# Antibody replacements at a STAS-like domain

The target is a STAS-like domain-containing protein from Paenibacillaceae. The site runs from a strand through a short loop to a helical surface that mixes aromatic, polar and positively charged side chains.

Target sequence: MLIRFVELNELTTTREGGREAKRNFIPVIRAASASNPIIFDFAGVTSISSSFADEFFGKLINDMGFTDFKAVTTFRNMNPFVSNVIRNSIFHRNSELIGTT

Starting antibody Fv: VH: QVQLVQSGAEVKKPGASVKVSCKASGYTFTDYGITWVRQAPGQGLEWMGWIYPLEVLTNYAQRLQGRVTMTTDTSTSTAYMELRSLRSDDTAVYYCARGGDSDDIDTYFAFDPWGQGTLVTVSS VL: DIQMTQSPSSLSASVGDRVTITCRASQSIFIFLNWYQQKPGKAPKLLISAASRLQSGVPSRFSGSGSGTDFTLTISSLQPDDFATYYCQQTISTPYTFGQGTKLEIK

A model of the two together, with the target as the first chain:
Amino acid sequence: MLIRFVELNELTTTREGGREAKRNFIPVIRAASASNPIIFDFAGVTSISSSFADEFFGKLINDMGFTDFKAVTTFRNMNPFVSNVIRNSIFHRNSELIGTT
Amino acid sequence: QVQLVQSGAEVKKPGASVKVSCKASGYTFTDYGITWVRQAPGQGLEWMGWIYPLEVLTNYAQRLQGRVTMTTDTSTSTAYMELRSLRSDDTAVYYCARGGDSDDIDTYFAFDPWGQGTLVTVSS
Amino acid sequence: DIQMTQSPSSLSASVGDRVTITCRASQSIFIFLNWYQQKPGKAPKLLISAASRLQSGVPSRFSGSGSGTDFTLTISSLQPDDFATYYCQQTISTPYTFGQGTKLEIK
């Protein structure tokens, strides 16, 4: 399943947009597997807000755990700023789970 | 074979500028970022910054801000690093390295491969 | 800036020894840590990414572990080819700082 983030338009700029996007795609993400992963495609996306990334990716990782998330997802076409925002949302959520070993 | 080949050694005087080239081959140049790292003689590694050719995006280490410019020429698959107002403590081996794998969030800034290095000597 | 402190700064070991090198970050970096090997006169070579992912072509005697602030590179059975300086690097926050290095000498 391919998710083109450029098609989310202004949703990528707000926390509410991240919440809506997560809600809309959670059924498809739950159906994904290592042999049929979800592809997060960022072609045409120059930036996303940290609040969007937190609500979408941060909360997905809280729900699934990082290992399970990585097993069923792949990324494409991230520029370094987009990558950094997503990596920081992952870091933030895992830092708040103090005692993760 | 993914390769990064750098320009030859340079000797400069304080106050001059240097421009090091890094020619990439064996992959699609615009799909990956290029980072620059330097190593003073007998010292450790210092990250200088990165450039993302597809969108012409840069990020420089704060202590070099104002003195460094990173550019690319996509028609020749070549990255450049220019360091201005050289001082004797800029004497180092300068490396380019490929990073920015857009397919892997946790290894995005894992730098592989590296160029062979370019010695820049700054002496009066 | 996030400071990366390696221990020890140098060590000598014999072929066949198990070697452990540690890296401590001044603040949490989750798993966003790389290990590099550098031999004299050569560019660094990536060994491990994301704290524990072994790079393709790197011998299986190399392993990495840790998350948060404390990380370990282990060589399970030291070989003559492993004489080098080893660097950790964090990649969560710019500047992407390296540890000061650990020089491994073969007795």

Every structure here is a model, and every verdict on binding comes from a prediction, not a measurement. Antibody residues are marked HC (heavy chain) or LC (light chain) and numbered sequentially along each chain; unmarked residues belong to the target. Each round is compared with the baseline, the best design so far.

## The target's helices and adjoining loop

Q: Round 1 makes HC Ile105Lys + LC Phe30Met + LC Ile92Tyr. In CDR-H3, HC Ile105 nestles among Phe75, Met78, Ile86 and Ile90; LC Phe30 meets Phe66 and Phe91, and LC Ile92 meets Arg87, Asn88 and Phe91. What happens?

A: The combination is computed to be strongly unfavorable and is dropped. The antibody cannot be placed reliably. A lysine in greasy surroundings may be costly, but the replacements are not tested separately.

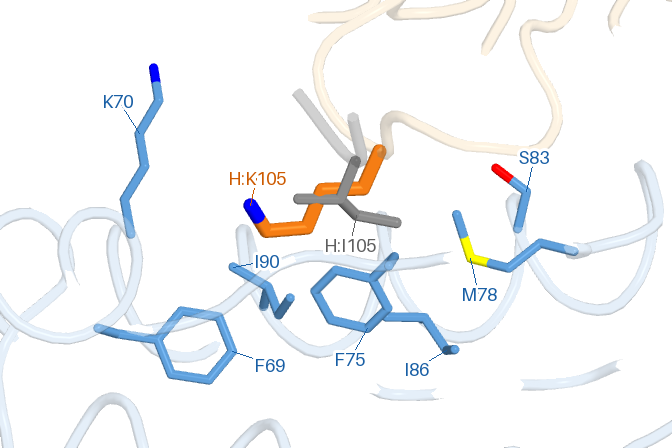
HC Ile105Lys near Phe75, Met78, Ile86 and Ile90, with the old side chain gray, the new one orange and target residues blue. Only one of the repeated predictions is pictured each time, with dashes for its possible hydrogen bonds; the text counts only contacts that most of the models share.

Q: Round 2 tries HC Leu57Ala + HC Tyr108Phe + LC Thr91Phe. HC Leu57 touches Asn79 and Phe81, HC Tyr108 hydrogen-bonds to the backbone of Met78 and Asn79, and LC Thr91 hydrogen-bonds to Arg87. How does the set fare?

A: It too is computed to be very unfavorable, with no trustworthy arrangement of the complex. Lost hydroxyls, reduced packing or crowding near Arg87 could each contribute. The baseline stays.

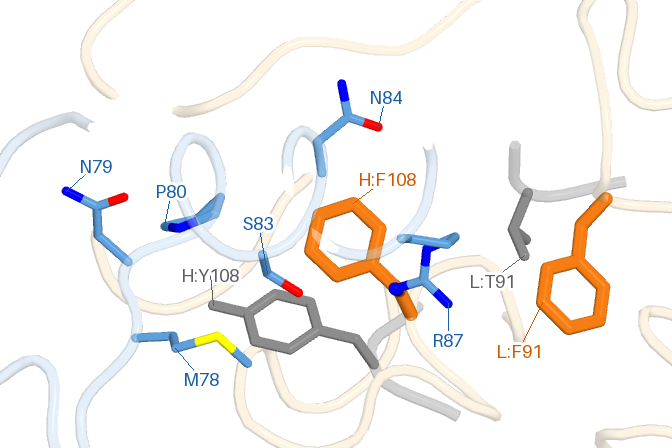
HC Tyr108Phe + LC Thr91Phe with Met78, Asn79, Asn84 and Arg87.

Q: HC Trp50, in CDR-H2, lies against Pro80 and Phe81. What does HC Trp50Val do in round 3?

A: The change is computed to be highly unfavorable and is discarded. The model settles on no dependable binding position. Valine probably cannot replace the broad surface that tryptophan offers these rings.

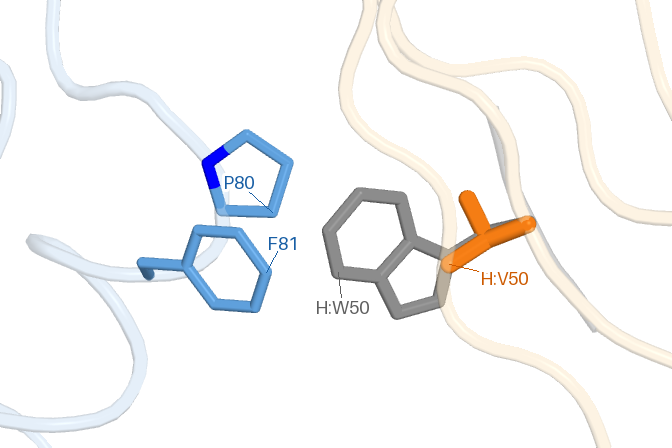
HC Trp50Val, laid onto the earlier design's pose, beside Pro80 and Phe81.

Q: Round 4 makes HC Tyr108Leu. Besides its hydrogen bonds, the tyrosine rests on Met78, Asn79, Pro80 and Ser83. What follows?

A: Leucine is computed to be favorable and enters the baseline. The antibody shifts, and HC Leu108 lies against Ser83, Asn84 and Arg87. HC Ser102 now reaches Asn79 and Pro80 and hydrogen-bonds through its backbone to Ser83, while HC Glu55 loses Asn79 and HC Trp50 loses Phe81. The smaller side chain may let CDR-H3 seat itself better, outweighing the lost bonds.

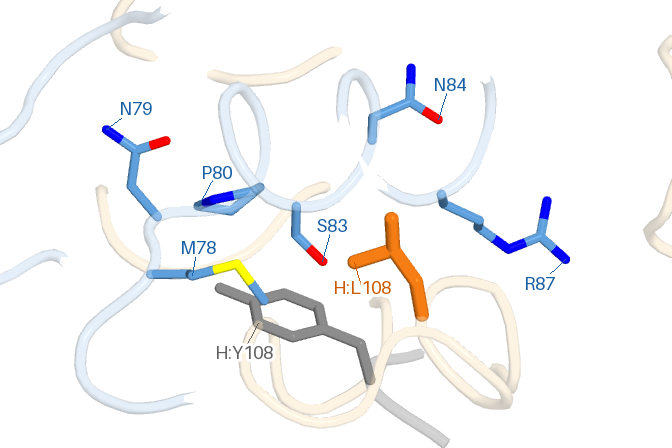
HC Tyr108Leu amid Met78, Asn79, Pro80, Ser83, Asn84 and Arg87.

Q: Round 5 tests HC Leu108Glu, at that same contact with Ser83, Asn84 and Arg87. What is the effect?

A: Glutamate is computed to be sharply unfavorable, leaving the docking uncertain, so leucine stays. Although Arg87 is nearby, burying a carboxylate here probably costs more than any charge pairing returns.

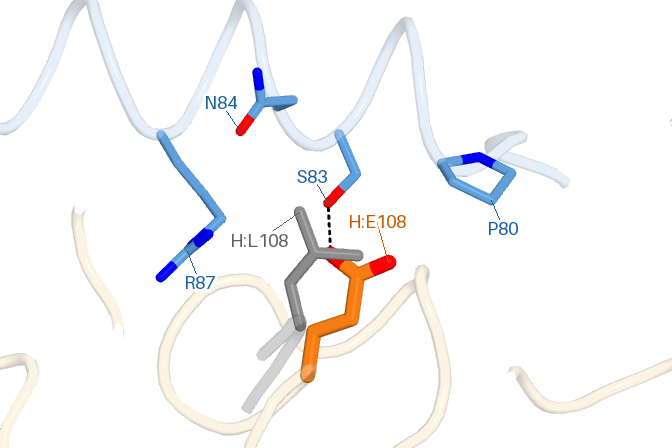
HC Leu108Glu with Pro80, Ser83, Asn84 and Arg87.

Q: HC Tyr52 now covers Pro80 and Phe81. How does HC Tyr52Phe compare in round 6?

A: It is computed to be neutral and is not adopted. Phenylalanine keeps those contacts and adds Asn84, suggesting that the hydroxyl matters little.

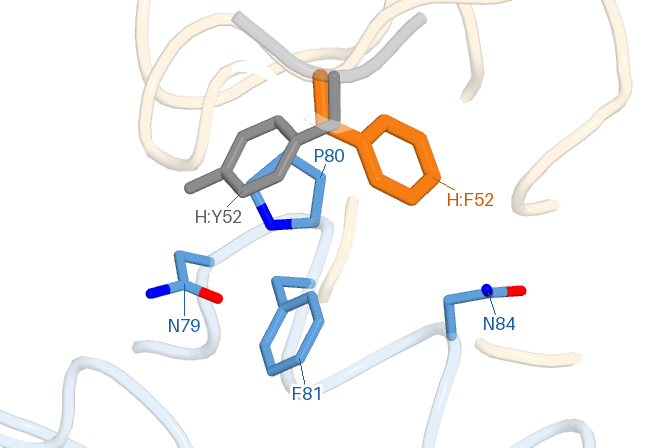
HC Tyr52Phe beside Asn79, Pro80, Phe81 and Asn84.

Q: Round 7 combines HC Leu57Met + HC Leu108Pro + LC Ile92Met. HC Leu57 touches Phe81, HC Leu108 sits against Ser83, Asn84 and Arg87, and LC Ile92 only grazes Arg87. What results?

A: Computed to be strongly unfavorable, the set is rejected. No credible complex emerges. Proline could distort CDR-H3, though the methionines cannot be cleared of blame.

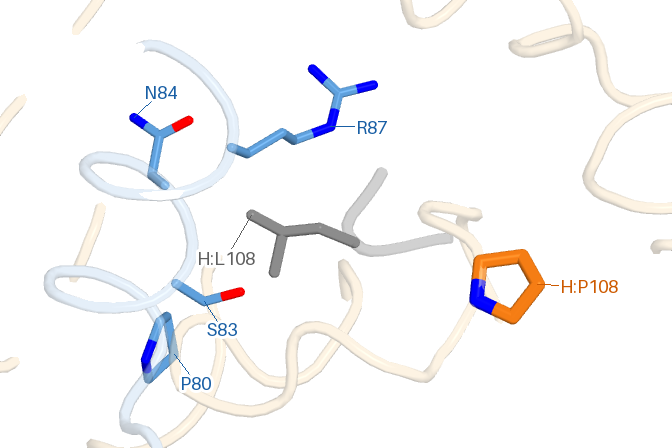
HC Leu108Pro, laid onto the earlier design's pose, near Pro80, Ser83, Asn84 and Arg87.

Q: HC Gly33, in CDR-H1, hardly reaches Pro80. What comes of HC Gly33Ile in round 8?

A: This replacement is computed to be favorable and is carried forward. Isoleucine presses against Pro80, and HC Ile105 gains contact with Ile90. The added hydrocarbon probably fills space beside the proline ring that glycine leaves empty.

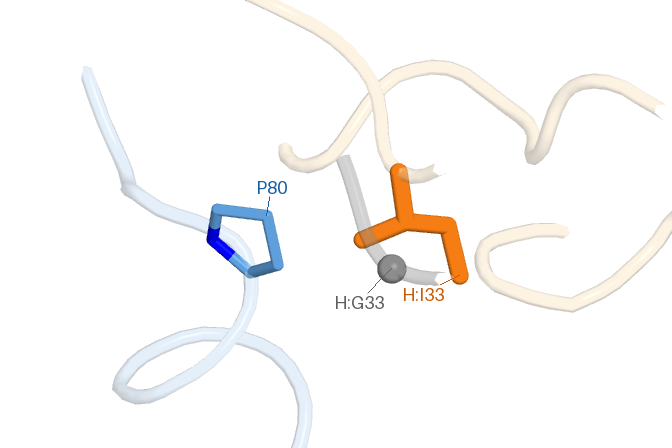
HC Gly33Ile next to Pro80.

## CDR-L1, CDR-H3 and the surface around Arg87

Q: Round 9 makes LC Ile29Tyr, at a CDR-L1 position that only brushes Phe91. How does it fare?

A: The effect is computed to be negligible, and isoleucine remains. Tyrosine makes equally little contact, so the position seems peripheral. Elsewhere, HC Ile105 trades packing against Ser83 and Ile90 for Arg87.

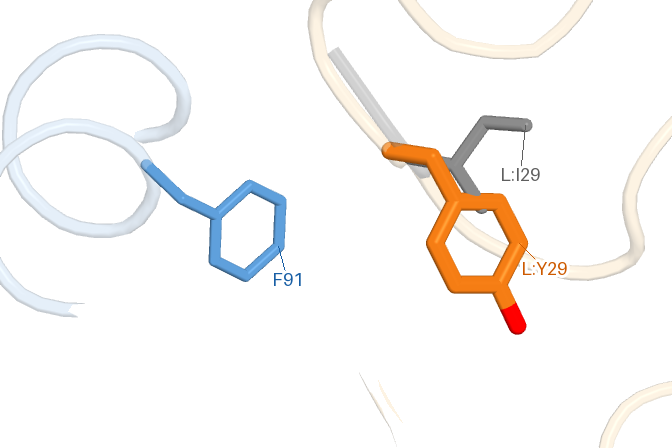
LC Ile29Tyr near Phe91.

Q: In the baseline, HC Ile105 contacts Phe75, Ser83 and Ile90, and its backbone hydrogen-bonds to Arg87. What does HC Ile105His do in round 10?

A: Histidine is computed to be very unfavorable and is dropped. It touches Phe75, Met78, Ser83, Ile86 and Arg87, but the Ile90 contact and backbone bond disappear, and LC Phe30 leaves Phe66. A flat, polar ring probably suits this largely hydrophobic patch poorly, however many neighbors it reaches.

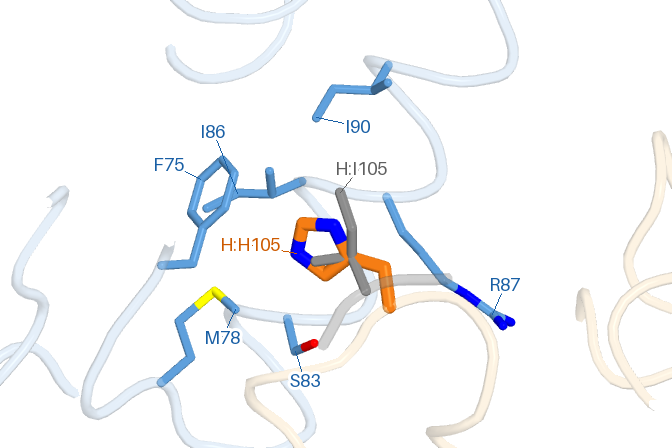
HC Ile105His among Phe75, Met78, Ser83, Ile86, Arg87 and Ile90.

Q: Round 11 brings HC Ser102Asn + HC Asp106Glu + LC Ile92Leu. HC Ser102 lies along Met78, Asn79 and Pro80 and bonds to Ser83, HC Asp106 forms a salt bridge with Lys70, and LC Ile92 now touches Phe91. What is the verdict?

A: Together they are computed to be favorable, and all join the baseline. HC Asn102 adds a hydrogen bond to the Met78 backbone. HC Glu106 keeps the salt bridge while reaching Phe66 and Phe91, and LC Leu92 only skims the target. HC Ile105 loses Ser83, Ile90 and its backbone bond but packs against Arg87. The new contacts may explain the gain, though this round cannot divide the credit.

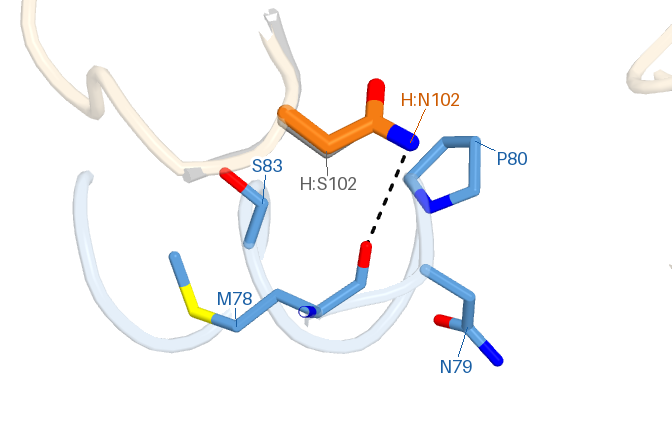
HC Ser102Asn with Met78, Asn79, Pro80 and Ser83.

Q: Round 12 tries HC Asp103Asn + LC Ser28Ile + LC Leu92Val. HC Asp103 rests on Phe75 and Arg76 and hydrogen-bonds to the backbone of Asn77 and Met78. LC Ser28 has no lasting contact, and LC Leu92 only faint ones. What follows?

A: The set is computed to be neutral and is not kept. HC Asn103 preserves the same contacts, while both LC positions stay marginal. Hydrogen bonding may therefore matter more than charge at HC 103.

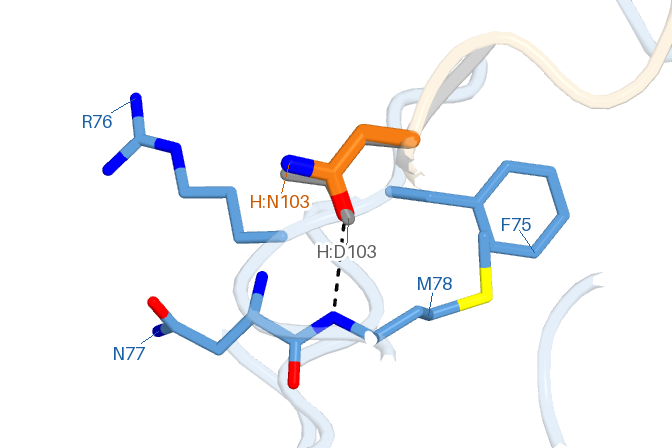
HC Asp103Asn beside Phe75, Arg76, Asn77 and Met78.

Q: HC Glu106 pairs with Lys70 and lies against Phe66 and Phe91. What happens with HC Glu106Asp in round 13?

A: The reversal is computed to be unfavorable, so glutamate stays. Aspartate retains the salt bridge but misses both rings, and LC Ile31 loses Phe91. Glutamate's extra methylene apparently lets it pair charges and pack at once, supporting a role for it in round 11.

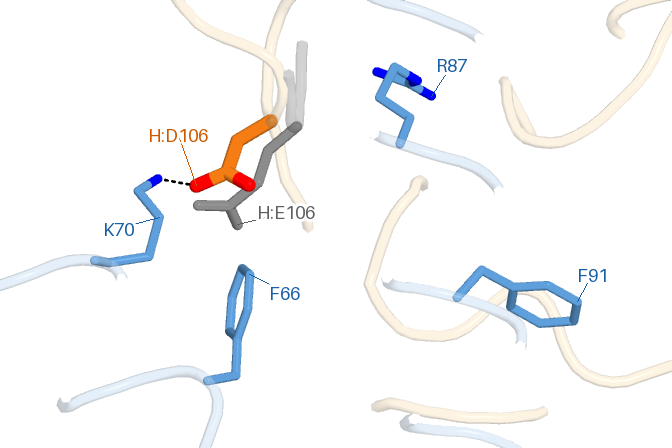
HC Glu106Asp with Phe66, Lys70, Arg87 and Phe91.

Q: Round 14 makes HC Glu106Gly, starting from the same contacts with Lys70, Phe66 and Phe91. How does that compare?

A: Glycine is also computed to be unfavorable and is set aside. The salt bridge and aromatic contacts vanish, leaving a glancing touch on Arg87. Since aspartate falls short too, the shared loss of reach is a likely cause.

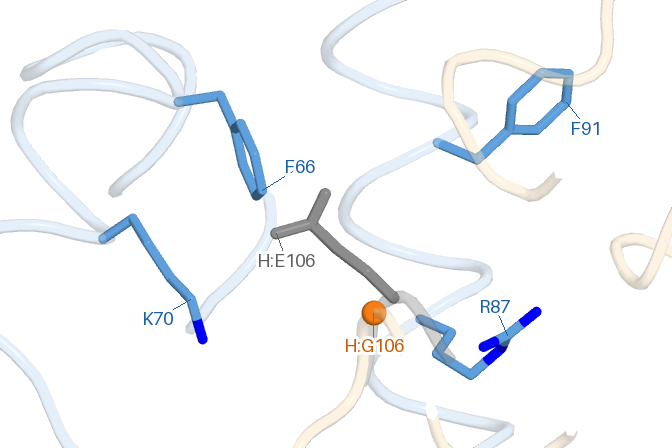
HC Glu106Gly with Phe66, Lys70, Arg87 and Phe91.

Q: HC Phe109 leans on Arg87. What does HC Phe109Tyr bring in round 15?

A: It is computed to make no real difference, and phenylalanine remains. Tyrosine leans on Arg87 likewise, and the LC Leu92 backbone gains a hydrogen bond to that arginine. The hydroxyl finds no target partner, so either ring seems adequate.

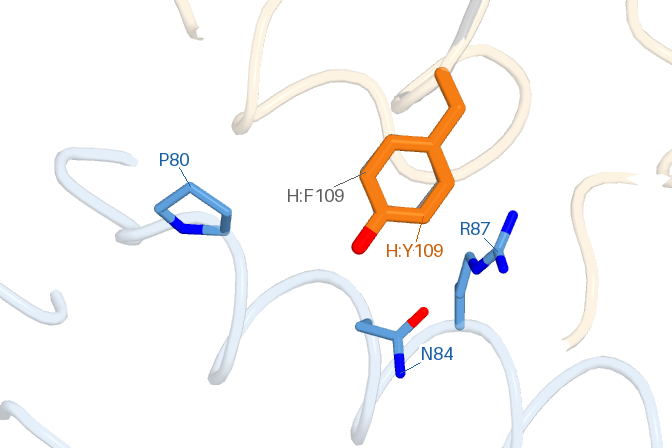
HC Phe109Tyr near Pro80, Asn84 and Arg87.

## The target's strand and loop

Q: HC Asn102 hydrogen-bonds to Met78 and Ser83 and touches Asn79 and Pro80. How does HC Asn102His fare in round 16?

A: The swap is computed to be neutral, leaving the baseline unchanged. Histidine gives up Asn79 but keeps Pro80 and the hydrogen bonds, which may be what counts here.

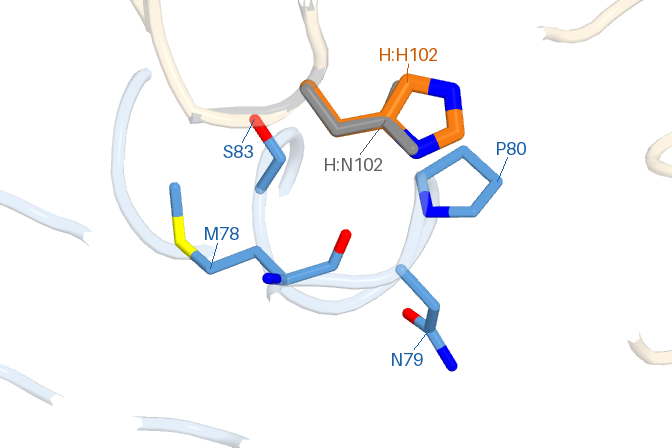
HC Asn102His with Met78, Asn79, Pro80 and Ser83.

Q: Round 17 makes HC Asn102Tyr + HC Asp103Val + HC Ile105Leu. HC Asn102 and HC Asp103 bond to the target's loop backbone, while HC Ile105 contacts Phe75 and Arg87. What results?

A: The combination is computed to be highly unfavorable and is rejected. HC Tyr102 scarcely reaches Met78 and Ser83, and HC Val103 makes no stable contact, although HC Leu105 touches Phe75, Met78, Ser83 and Arg87. Losing the hydrogen bonds to the loop is a plausible cause, but no replacement is isolated.

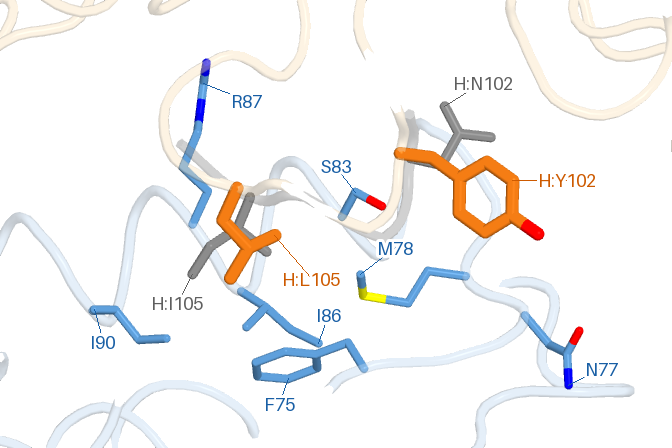
HC Ile105Leu + HC Asn102Tyr with Phe75, Asn77, Met78, Ser83 and Arg87.

## The whole interface

The best design is the baseline from round 11, carrying HC Gly33Ile + HC Ser102Asn + HC Asp106Glu + HC Tyr108Leu + LC Ile92Leu. It is computed to be far more favorable than the start, and its interface is modelled with confidence.

Final sequence: VH: QVQLVQSGAEVKKPGASVKVSCKASGYTFTDYIITWVRQAPGQGLEWMGWIYPLEVLTNYAQRLQGRVTMTTDTSTSTAYMELRSLRSDDTAVYYCARGGDNDDIETLFAFDPWGQGTLVTVSS VL: DIQMTQSPSSLSASVGDRVTITCRASQSIFIFLNWYQQKPGKAPKLLISAASRLQSGVPSRFSGSGSGTDFTLTISSLQPDDFATYYCQQTLSTPYTFGQGTKLEIK

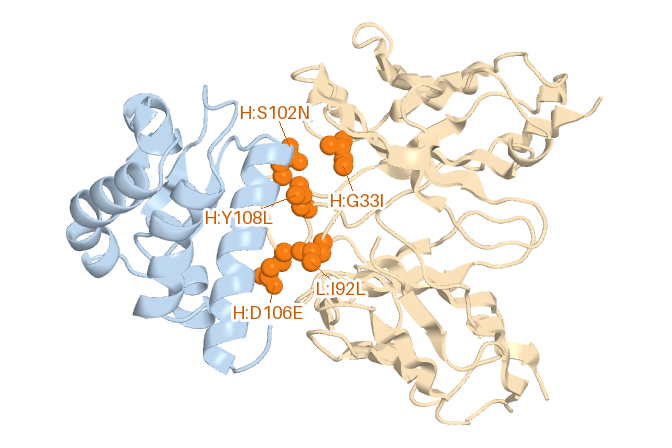
The whole final complex, with the target pale blue, the antibody pale orange and side chains that differ from the start as orange spheres.

Around Pro80 and Phe81, the predictions favor hydrophobic cover: isoleucine at HC 33, tryptophan at HC 50 and tyrosine or phenylalanine at HC 52. Along the Asn77–Met78 backbone they favor hydrogen-bonding side chains, with asparagine or histidine at HC 102 and aspartate or asparagine at HC 103.

They also favor isoleucine at HC 105 against Phe75, leucine at HC 108 against the helix, and an aromatic ring at HC 109 against Arg87. At HC 106, glutamate is long enough to engage Lys70, Phe66 and Phe91 together. LC Phe30, LC Ile31 and LC Phe32 cover Phe91 in the model, though none is tested alone.

The predictions argue against shrinking HC Trp50 to valine, shortening HC Glu106, and placing histidine at HC 105 or glutamate at HC 108. Less certainly, they warn against giving up the hydrogen bonds from HC 102 and HC 103 to the target's loop.